The target was an SH3b domain-containing protein from Cyanophyceae.

Target sequence: MTLDKLRSAFLLSTFALAALASLGTPVFARGISTLKAADPNTRINVRTQPTIKSSAPQYGLPGDKVEVIKCVQDKDTKNSDLNWCEVKFVKSKAVGWIRSDFIIFADGGE

Starting antibody Fv (VH and VL, each numbered sequentially from its first residue): VH: EVQLVESGGNLVQPGGSLRLSCEVSGFTLSSYEMSWVRQAPGQGLEWLSIIYKGGDADYAESVKDRFTISRPDSKNTLYLQMNSLRAEDTGTYFCARGSESNGINFDVWGQGTTVTVSS VL: DIQMTQSPSSLSASVGDRVTITCQASQDIYFNLNWYQQKPGKAPKLLIYGADSLHTGVSSKFSGSGSGTHFTLTISSLQPEDIATYYCQQADRLPTSFGGGTKVEIK

Computed backbone of the complex, before any changes:
């Protein structure tokens, strides 16, 4: 079971966990990004490879914090405008690939 | 009120060609993955093709190299060009919108247009 | 490619009955399974996505469960407006595929 599936009630940085609802708080180091979607209950697929053709054994939720490891162009299309980013979830440490349109990249990314 | 309206279904001879259209309203077409799905008379659903947000496409093996999905900018219209038609291509053709969360979760469908390929 | 097998292919039940439809995937699709309802002469309509999540505006009489390769759709109390063919779909990866459908009728 990953952190993504536990769906704790609130969002926290790693060392401000006890104040999840109140963390308007320490701005953490650059490189911490946040997952987004219009519907807060959206399950964002976390894939084993940077392609919709790979399996999606896990999911993230809007608001989840991730470190972006690297991004690549979609490997299965010649002219894809899609990027896939390998991310590490801050809380669960799970690693997988998420399409870049689900990511608010670091640098004040709310 | 999101809406998809297919048109262009017709009677055509084997080996012939046909172009289907799907006019969209209520959303920006280029912001979603879009697919074509068909249904032979009295049969189940078969996914045929997807066009990604950026315009690249993928196809089911059954139609690869015969069908082309496209989405010209500024038209709010999705197309399916069908070449080298066969009797087994007979059916109702739906355009479908992929959800934000997963582009192959089809959350909006048109009512379909009927293609008949007869010898 | 992943094949989807639905059972039964058809069923007939009384008004008020609890109805269960099953779907099996030829490979692990985790929780990436959708259910669609298609009423006669109409387009399909998404009911359930991600195995158990109700699509917006869908009645809570529909529920989904399962993971891995075995999934179920349940209609808690069958009514005349539920006469339809129900399809499962694996949405784990392309190429996506549908089950053969389950036609539900009232006897």
């Amino acid at each position: 079971m990953t952190l993504d599936k536990l769906r704790s009630a609130f969002l926290l940085s790693t060392f401000a966990l006890a104040a999840l609802a109140s963390l308007g708080t320490p701005v953490f180091a650059r490189g911490i990004s946040t997952l987004k979607a219009a519907d807060p209950n959206t399950r964002i697929n976390v894939r084993t490879q940077p392609t919709i053709k790979s399996s999606a054994p896990q999911y993230g939720l809007p608001g989840d914090k991730v470190e972006v490891i690297k991004c690549v162009q979609d490997k299965d299309t010649k002219n894809s405008d899609l990027n896939w980013c390998e991310v590490k979830f801050v809380k669960s440490k799970a690693v997988g690939w998420i399409r870049s349109d689900f990511i608010i990249f670091a640098d004040g990314g709310e | 009120e999101v809406q998809l309206v297919e048109s262009g279904g017709n009677l055509v001879q084997p080996g012939g060609s046909l172009r289907l259209s799907c006019e969209v309203s209520g959303f920006t077409l280029s912001s979603y993955e879009m697919s074509w799905v068909r249904q032979a008379p009295g049969q189940g659903l078969e996914w045929l093709s997807i066009i990604y947000k950026g315009g690249d496409a993928d196809y089911a093996e059954s139609v690869k190299d015969r069908f082309t999905i496209s989405r010209p900018d500024s038209k709010n219209t999705l197309y399916l060009q069908m070449n080298s038609l066969r009797a087994e291509d007979t059916g109702t053709y739906f355009c479908a919108r992929g959800s934000e969360s997963n582009g192959i979760n089809f959350d909006v469908w048109g009512q379909g247009t009927t293609v008949t390929v007869s010898s | 490619d992943i094949q989807m097998t639905q059972s039964p292919s058809s069923l007939s039940a009384s008004v008020g009955d609890r109805v269960t439809i099953t779907c099996q995937a030829s490979q692990d699709i985790y929780f990436n399974l959708n259910w669609y309802q298609q009423k006669p002469g109409k387009a399909p309509k998404l009911l359930i996505y991600g195995a158990d999540s109700l699509h917006t505006g869908v009645s809570s009489k529909f529920s989904g469960s399962g993971s891995g390769t075995h999934f179920t759709l349940t209609i808690s109390s069958l009514q005349p407006e539920d006469i339809a063919t129900y399809y499962c779909q694996q949405a784990d990866r392309l190429p996506t595929s549908f089950g053969g459908g389950t036609k539900v009728e009232i006897k």

All structures and outcomes below were computed rather than measured, so every statement about binding is a prediction.

## Trial 1: VL Y30 and N32

The CDR-L1 pair VL Y30→D/N32→F gave a large predicted loss against the starting design. VL Y30 had rested against target P57, and VL N32 had hydrogen-bonded to the backbone of target A56. The mutant could not be placed reliably on the target, so its contacts were unknown. Aspartate offers no ring to lay against a proline, and phenylalanine has no side-chain hydrogen-bonding group, so either mutation could have been responsible. The starting design remained the running best.

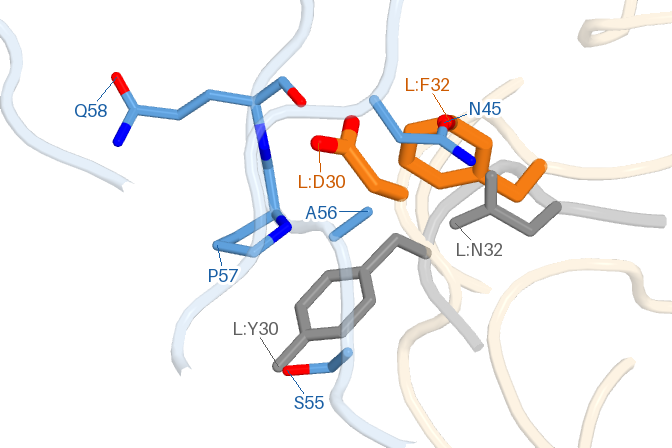
VL Y30→D/N32→F near target N45, S55, A56, P57 and Q58, with old side chains in gray, new ones in orange and target residues in blue. Throughout, dashed lines are the polar contacts of just the one model drawn; only those that persist from model to model count as bonds in the text.

## Trial 2: VH E100 and VL D92

VH E100→Y/VL D92→N was predicted to be advantageous. In CDR-H3, VH E100 had hydrogen-bonded to the backbone of target A38, whereas the tyrosine lay against target D39 and T42. In CDR-L3, VL N92 kept the aspartate's hydrogen bonds with target R47 and A56 and added one to target S55.

Nearby, VH S101 gained contacts with target I44 and N45, and VH D56 gained a hydrogen bond to target N79, while VL F31 left target P57 and VL R93 left target S55. Removing an acid near target D39 and supplying an amide donor to S55 were both plausible benefits, but neither mutation was tested alone. Both were carried forward in the new running best.

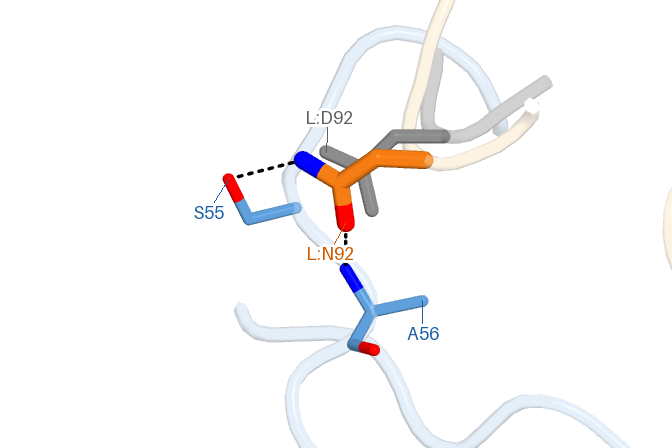
VL D92→N beside target S55 and A56.

## Trial 3: VH S101

VH S101→Y was predicted to be highly damaging. This CDR-H3 serine had hydrogen-bonded to the backbone of target R43 and N45 and to the N45 side chain, while touching target I44 and F102. The tyrosine touched only target T42, and contacts made by VH Y52, VH D56 and VL N32 also disappeared. A small hydroxyl side chain can approach a target's backbone closely, and the ring probably did not fit the same space. The serine was kept.

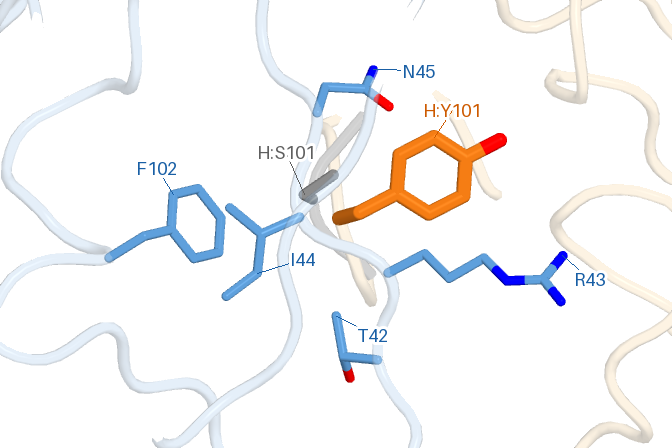
VH S101→Y with target T42, R43, I44, N45 and F102.

## Trial 4: VL L94

A predicted loss followed VL L94→Y in CDR-L3. Both side chains contacted target I52, so the local contacts did not explain the result. Elsewhere, VH D56 lost its hydrogen bond to target N79, VH Y100 left target T42 and VH S101 left target I44. The larger residue may have shifted how the Fv sat on the target. The running best was unchanged.

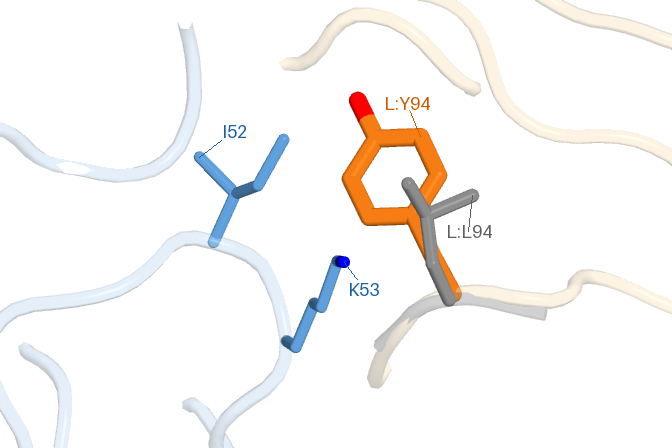
VL L94→Y next to target I52 and K53.

## Trial 5: VL Y30

VL Y30→W was expected to hurt binding badly. The tyrosine had covered target A56 and P57, whereas the tryptophan met S55 and P57. Across the interface, VH Y100 exchanged target T42 for A37 and F102, and VH K53 came against target R99. The contacts of VH D56 with target N79 and VH S101 with target I44 were lost. These distant changes suggested that the bulkier ring favored a different, poorer seating of the Fv. The mutation was dropped.

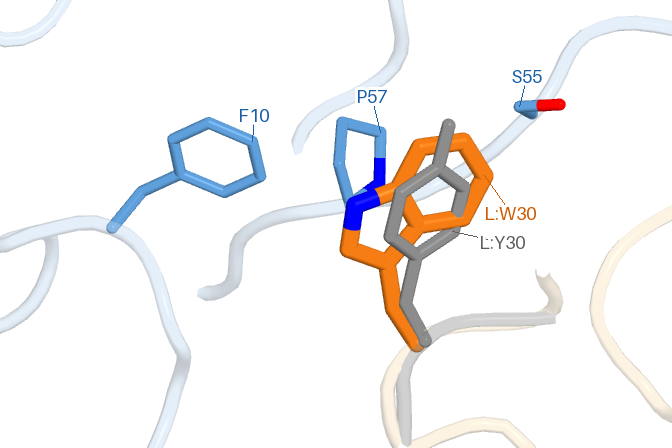
VL Y30→W with target F10, S55 and P57, the old binder laid onto the new pose.

## Trial 6: VL N32

The conservative mutation VL N32→Q was predicted to destabilize the complex severely. In the running best, the asparagine hydrogen-bonded to both target N45 and the backbone of target A56. Glutamine kept only the bond to N45, and VH D56 again lost its bond to target N79. Because the two residues carry the same amide, the extra methylene was the likely difficulty. The asparagine stayed.

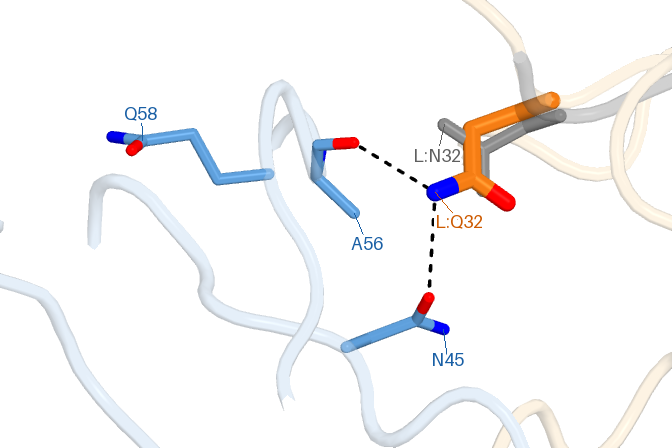
VL N32→Q among target N45, A56 and Q58.

## Trial 7: VH Y52

In CDR-H2, VH Y52→T produced a large predicted loss. The tyrosine had spanned target I52, D76 and T77, touching two separate loops. No dependable arrangement of the mutant complex was obtained, so the cause could not be read from new contacts. The short, branched threonine may have been a poor substitute for the ring in this version of the interface. The design from trial 2 remained the running best.

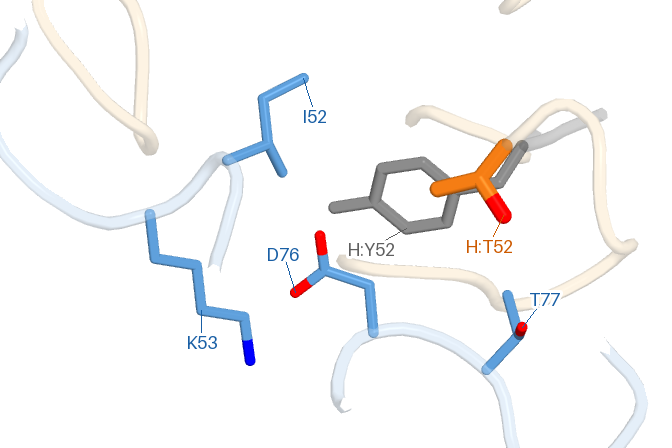
VH Y52→T with target I52, K53, D76 and T77.

## Trial 8: VH N102

VH N102→E was predicted to stabilize the complex. The CDR-H3 asparagine had made a hydrogen bond to target R47. Glutamate formed a salt bridge with that arginine, hydrogen-bonded to target N45 and reached target I52, W84 and R99. Its greater length and negative charge appeared well matched to a site flanked by arginines. VH S101 lost contact with target I44 and VL N32 lost its bond to target N45, but these changes were evidently outweighed. The mutant became the running best.

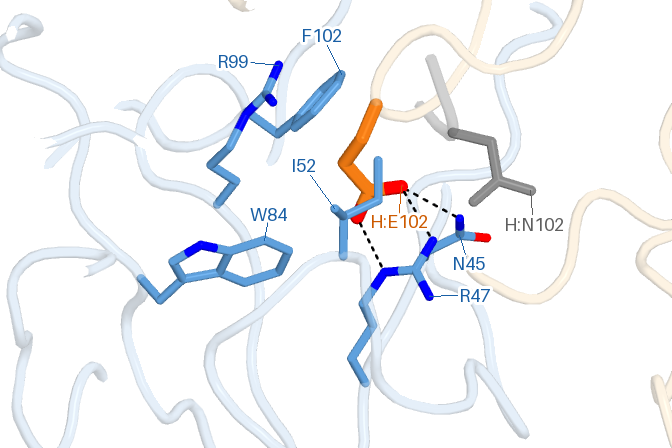
VH N102→E among target N45, R47, I52, W84, R99 and F102.

## Trial 9: VL Y49 and N92

VL Y49→V/N92→F was expected to hurt. VL Y49, a framework residue, had touched target N41 and hydrogen-bonded to its backbone, while the valine made no lasting contact. VL F92 kept the main-chain hydrogen bond to target R47 and lay against target S55 and A56, but it could not reproduce the asparagine's hydrogen bonds to them. VL R93 picked up a bond to S55, and VH E102 left target R99. Lost polar contacts were a plausible cause, although the two mutations were not separated. Neither was retained.

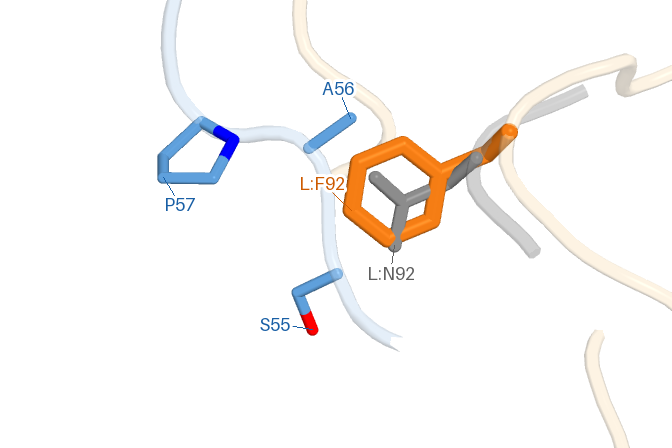
VL N92→F beside target S55, A56 and P57.

## Trial 10: VL N32

VL N32→Y led to a large predicted loss. The tyrosine preserved a hydrogen bond to the backbone of target A56, added bonds to target N45 and the Q58 backbone, and pressed against N45 and A56. VH D56 also traded a backbone partner, target K78, for S80. The richer contacts did not account for the outcome. Phenylalanine, glutamine and tyrosine are all larger than asparagine, and each appeared in a design with much weaker predicted binding, which suggested limited room here. The running best kept VL N32.

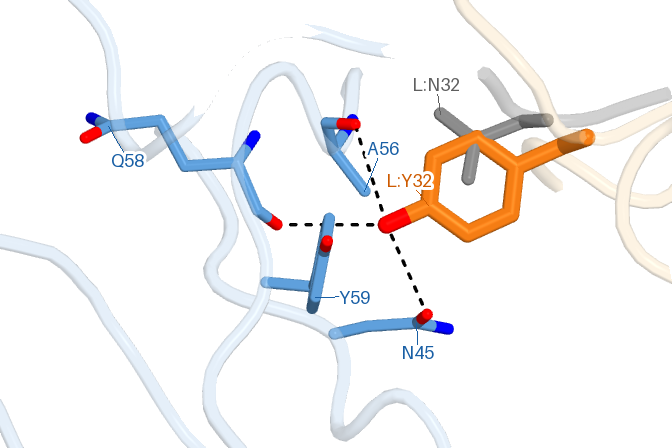
VL N32→Y with target N45, A56, Q58 and Y59.

## Trial 11: VH Y52 and VL Y49

VH Y52→S/VL Y49→T was predicted to be tolerated, with essentially no change. Neither small residue held a steady contact, so the tyrosines' interactions with target I52, D76, T77 and N41 were gone. VH D56 also lost hydrogen bonds to target K78 and N79. In possible compensation, VH S101 settled against target I44 and N45, and VH D58 was no longer close to the like-charged target D76.

The VH Y52 ring was therefore not indispensable, despite trial 7. VH E102, introduced since then and also touching target I52, may have made it less important, or serine may simply have fitted better than threonine. With no predicted gain, the pair was not carried forward.

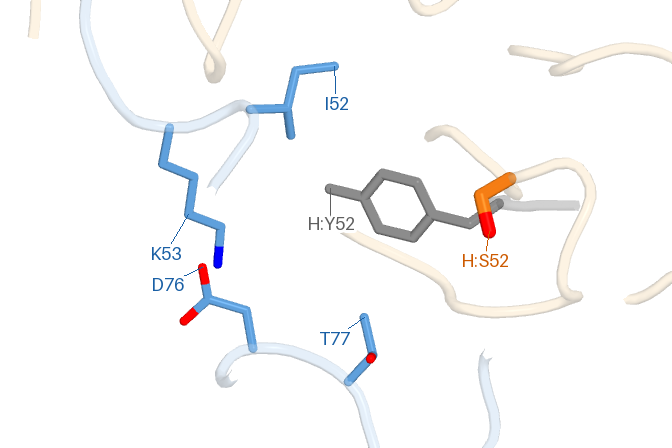
VH Y52→S with target I52, K53, D76 and T77.

## Trial 12: VL R93

Predicted binding was about the same after VL R93→Y. The tyrosine lay along target K53 and S54, as the CDR-L3 arginine had, and VH S101 gained contact with target N45. The arginine had formed no salt bridge, so this position seemed to supply contact surface without needing a positive charge. The running best retained the arginine.

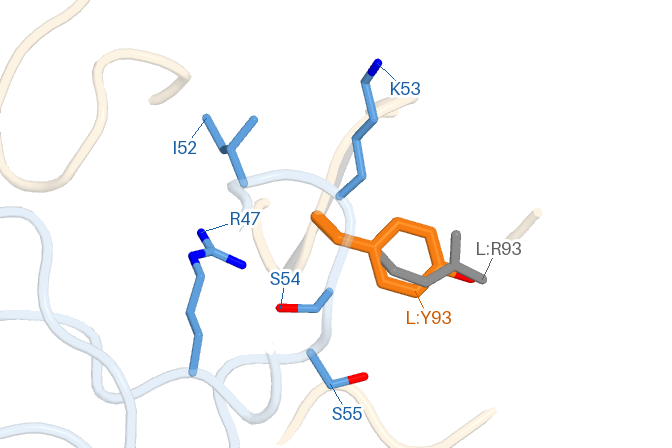
VL R93→Y near target R47, I52, K53, S54 and S55.

## Trial 13: VH D56 and VL L94

The combination VH D56→L/VL L94→Y was predicted to be damaging. In CDR-H2, the aspartate had contacted target D76, T77 and N79 and hydrogen-bonded to K78 and N79. Leucine, with no polar side-chain atoms, touched only T77. VL Y94 preserved both the main-chain hydrogen bond and the packing with target I52. Elsewhere, VH E102 left target W84 and VH Y100 reached target N41. Because VL L94→Y alone had already given a predicted loss, the cost of removing the aspartate was uncertain. Both mutations were discarded.

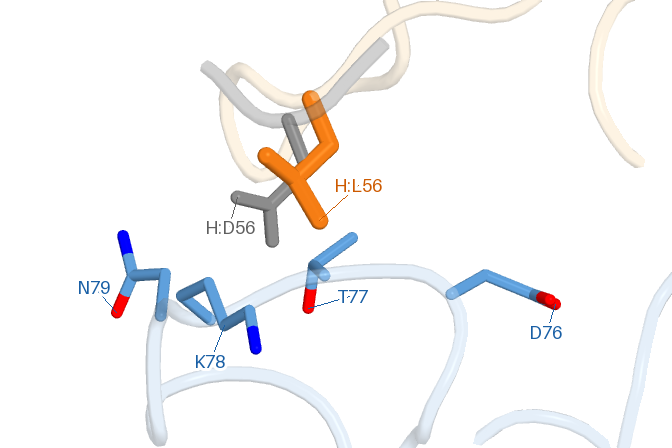
VH D56→L beside target D76, T77, K78 and N79.

## Trial 14: VL G50

VL G50→P gave a predicted gain. The CDR-L2 glycine had made a main-chain hydrogen bond to target R43, and the proline instead rested against that arginine. No other contact changes accompanied the mutation. Proline's ring provides a small nonpolar surface and restricts the backbone, so added packing or a stiffer loop may have repaid the lost bond. The proline was carried forward in the running best.

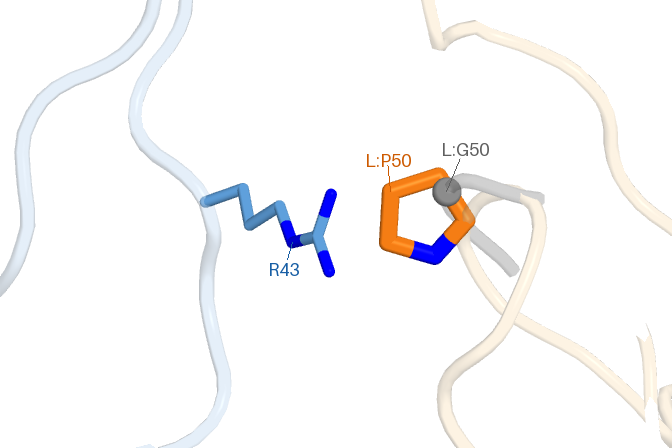
VL G50→P next to target R43.

## Trial 15: VL R93 and L94

VL R93→H/L94→D was predicted to destabilize the complex strongly. The histidine kept contact with target K53 but not S54. The aspartate retained the main-chain hydrogen bond and contact with target I52, but placed a charge against that nonpolar side chain. VL Y30 also left target A56, and VL F31 left target R43. Together with the tyrosine variants, this suggested a preference for an aliphatic residue at VL 94, although the histidine could have contributed. Neither mutation was kept.

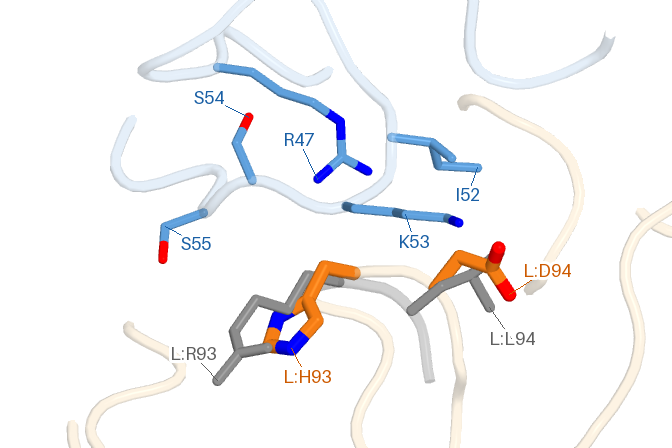
VL R93→H/L94→D with target R47, I52, K53, S54 and S55.

## Final design and target preferences

The best design overall came from trial 14. It carried VH E100→Y/N102→E and VL G50→P/D92→N, and showed a large predicted gain over the start, with a confidently modelled interface.

Final sequence: VH: EVQLVESGGNLVQPGGSLRLSCEVSGFTLSSYEMSWVRQAPGQGLEWLSIIYKGGDADYAESVKDRFTISRPDSKNTLYLQMNSLRAEDTGTYFCARGSYSEGINFDVWGQGTTVTVSS VL: DIQMTQSPSSLSASVGDRVTITCQASQDIYFNLNWYQQKPGKAPKLLIYPADSLHTGVSSKFSGSGSGTHFTLTISSLQPEDIATYYCQQANRLPTSFGGGTKVEIK

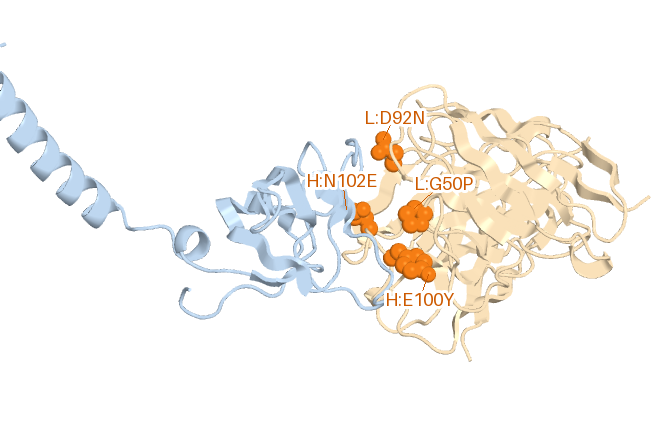
The whole final complex, with the target in pale blue, the binder in pale orange and side chains that differ from the start as orange spheres.

The predictions favored a CDR-H3 with a small polar serine at VH 101 against target N45 and a glutamate at VH 102 paired with target R47. Tyrosine at VH 100, over target D39 and T42, was favored jointly with asparagine at VL 92. Along target S55 to P57, the preferred residues were that asparagine, another at VL 32 and tyrosine at VL 30. Target I52 was best matched by leucine at VL 94, and target R43 by proline at VL 50.

Salt bridges linked VH E33, K53 and D58 to target R99, D101 and K53, respectively, and VL D52 to target R43, but these positions were never varied. VH D56 hydrogen-bonded to the target loop at K78 and N79, although its contribution was not isolated. VL 93 accepted tyrosine, and VH 52 and VL 49 together accepted serine and threonine, even though other small replacements there appeared in predicted losses.

Above all, the predictions argued against added bulk at VH 101 and at VL 30, 32 and 94, even when it brought new contacts. More tentatively, they disfavored a charge against target I52 at VL 94 and nonpolar replacements for the hydrogen-bonding side chains at VH 56 and VL 92.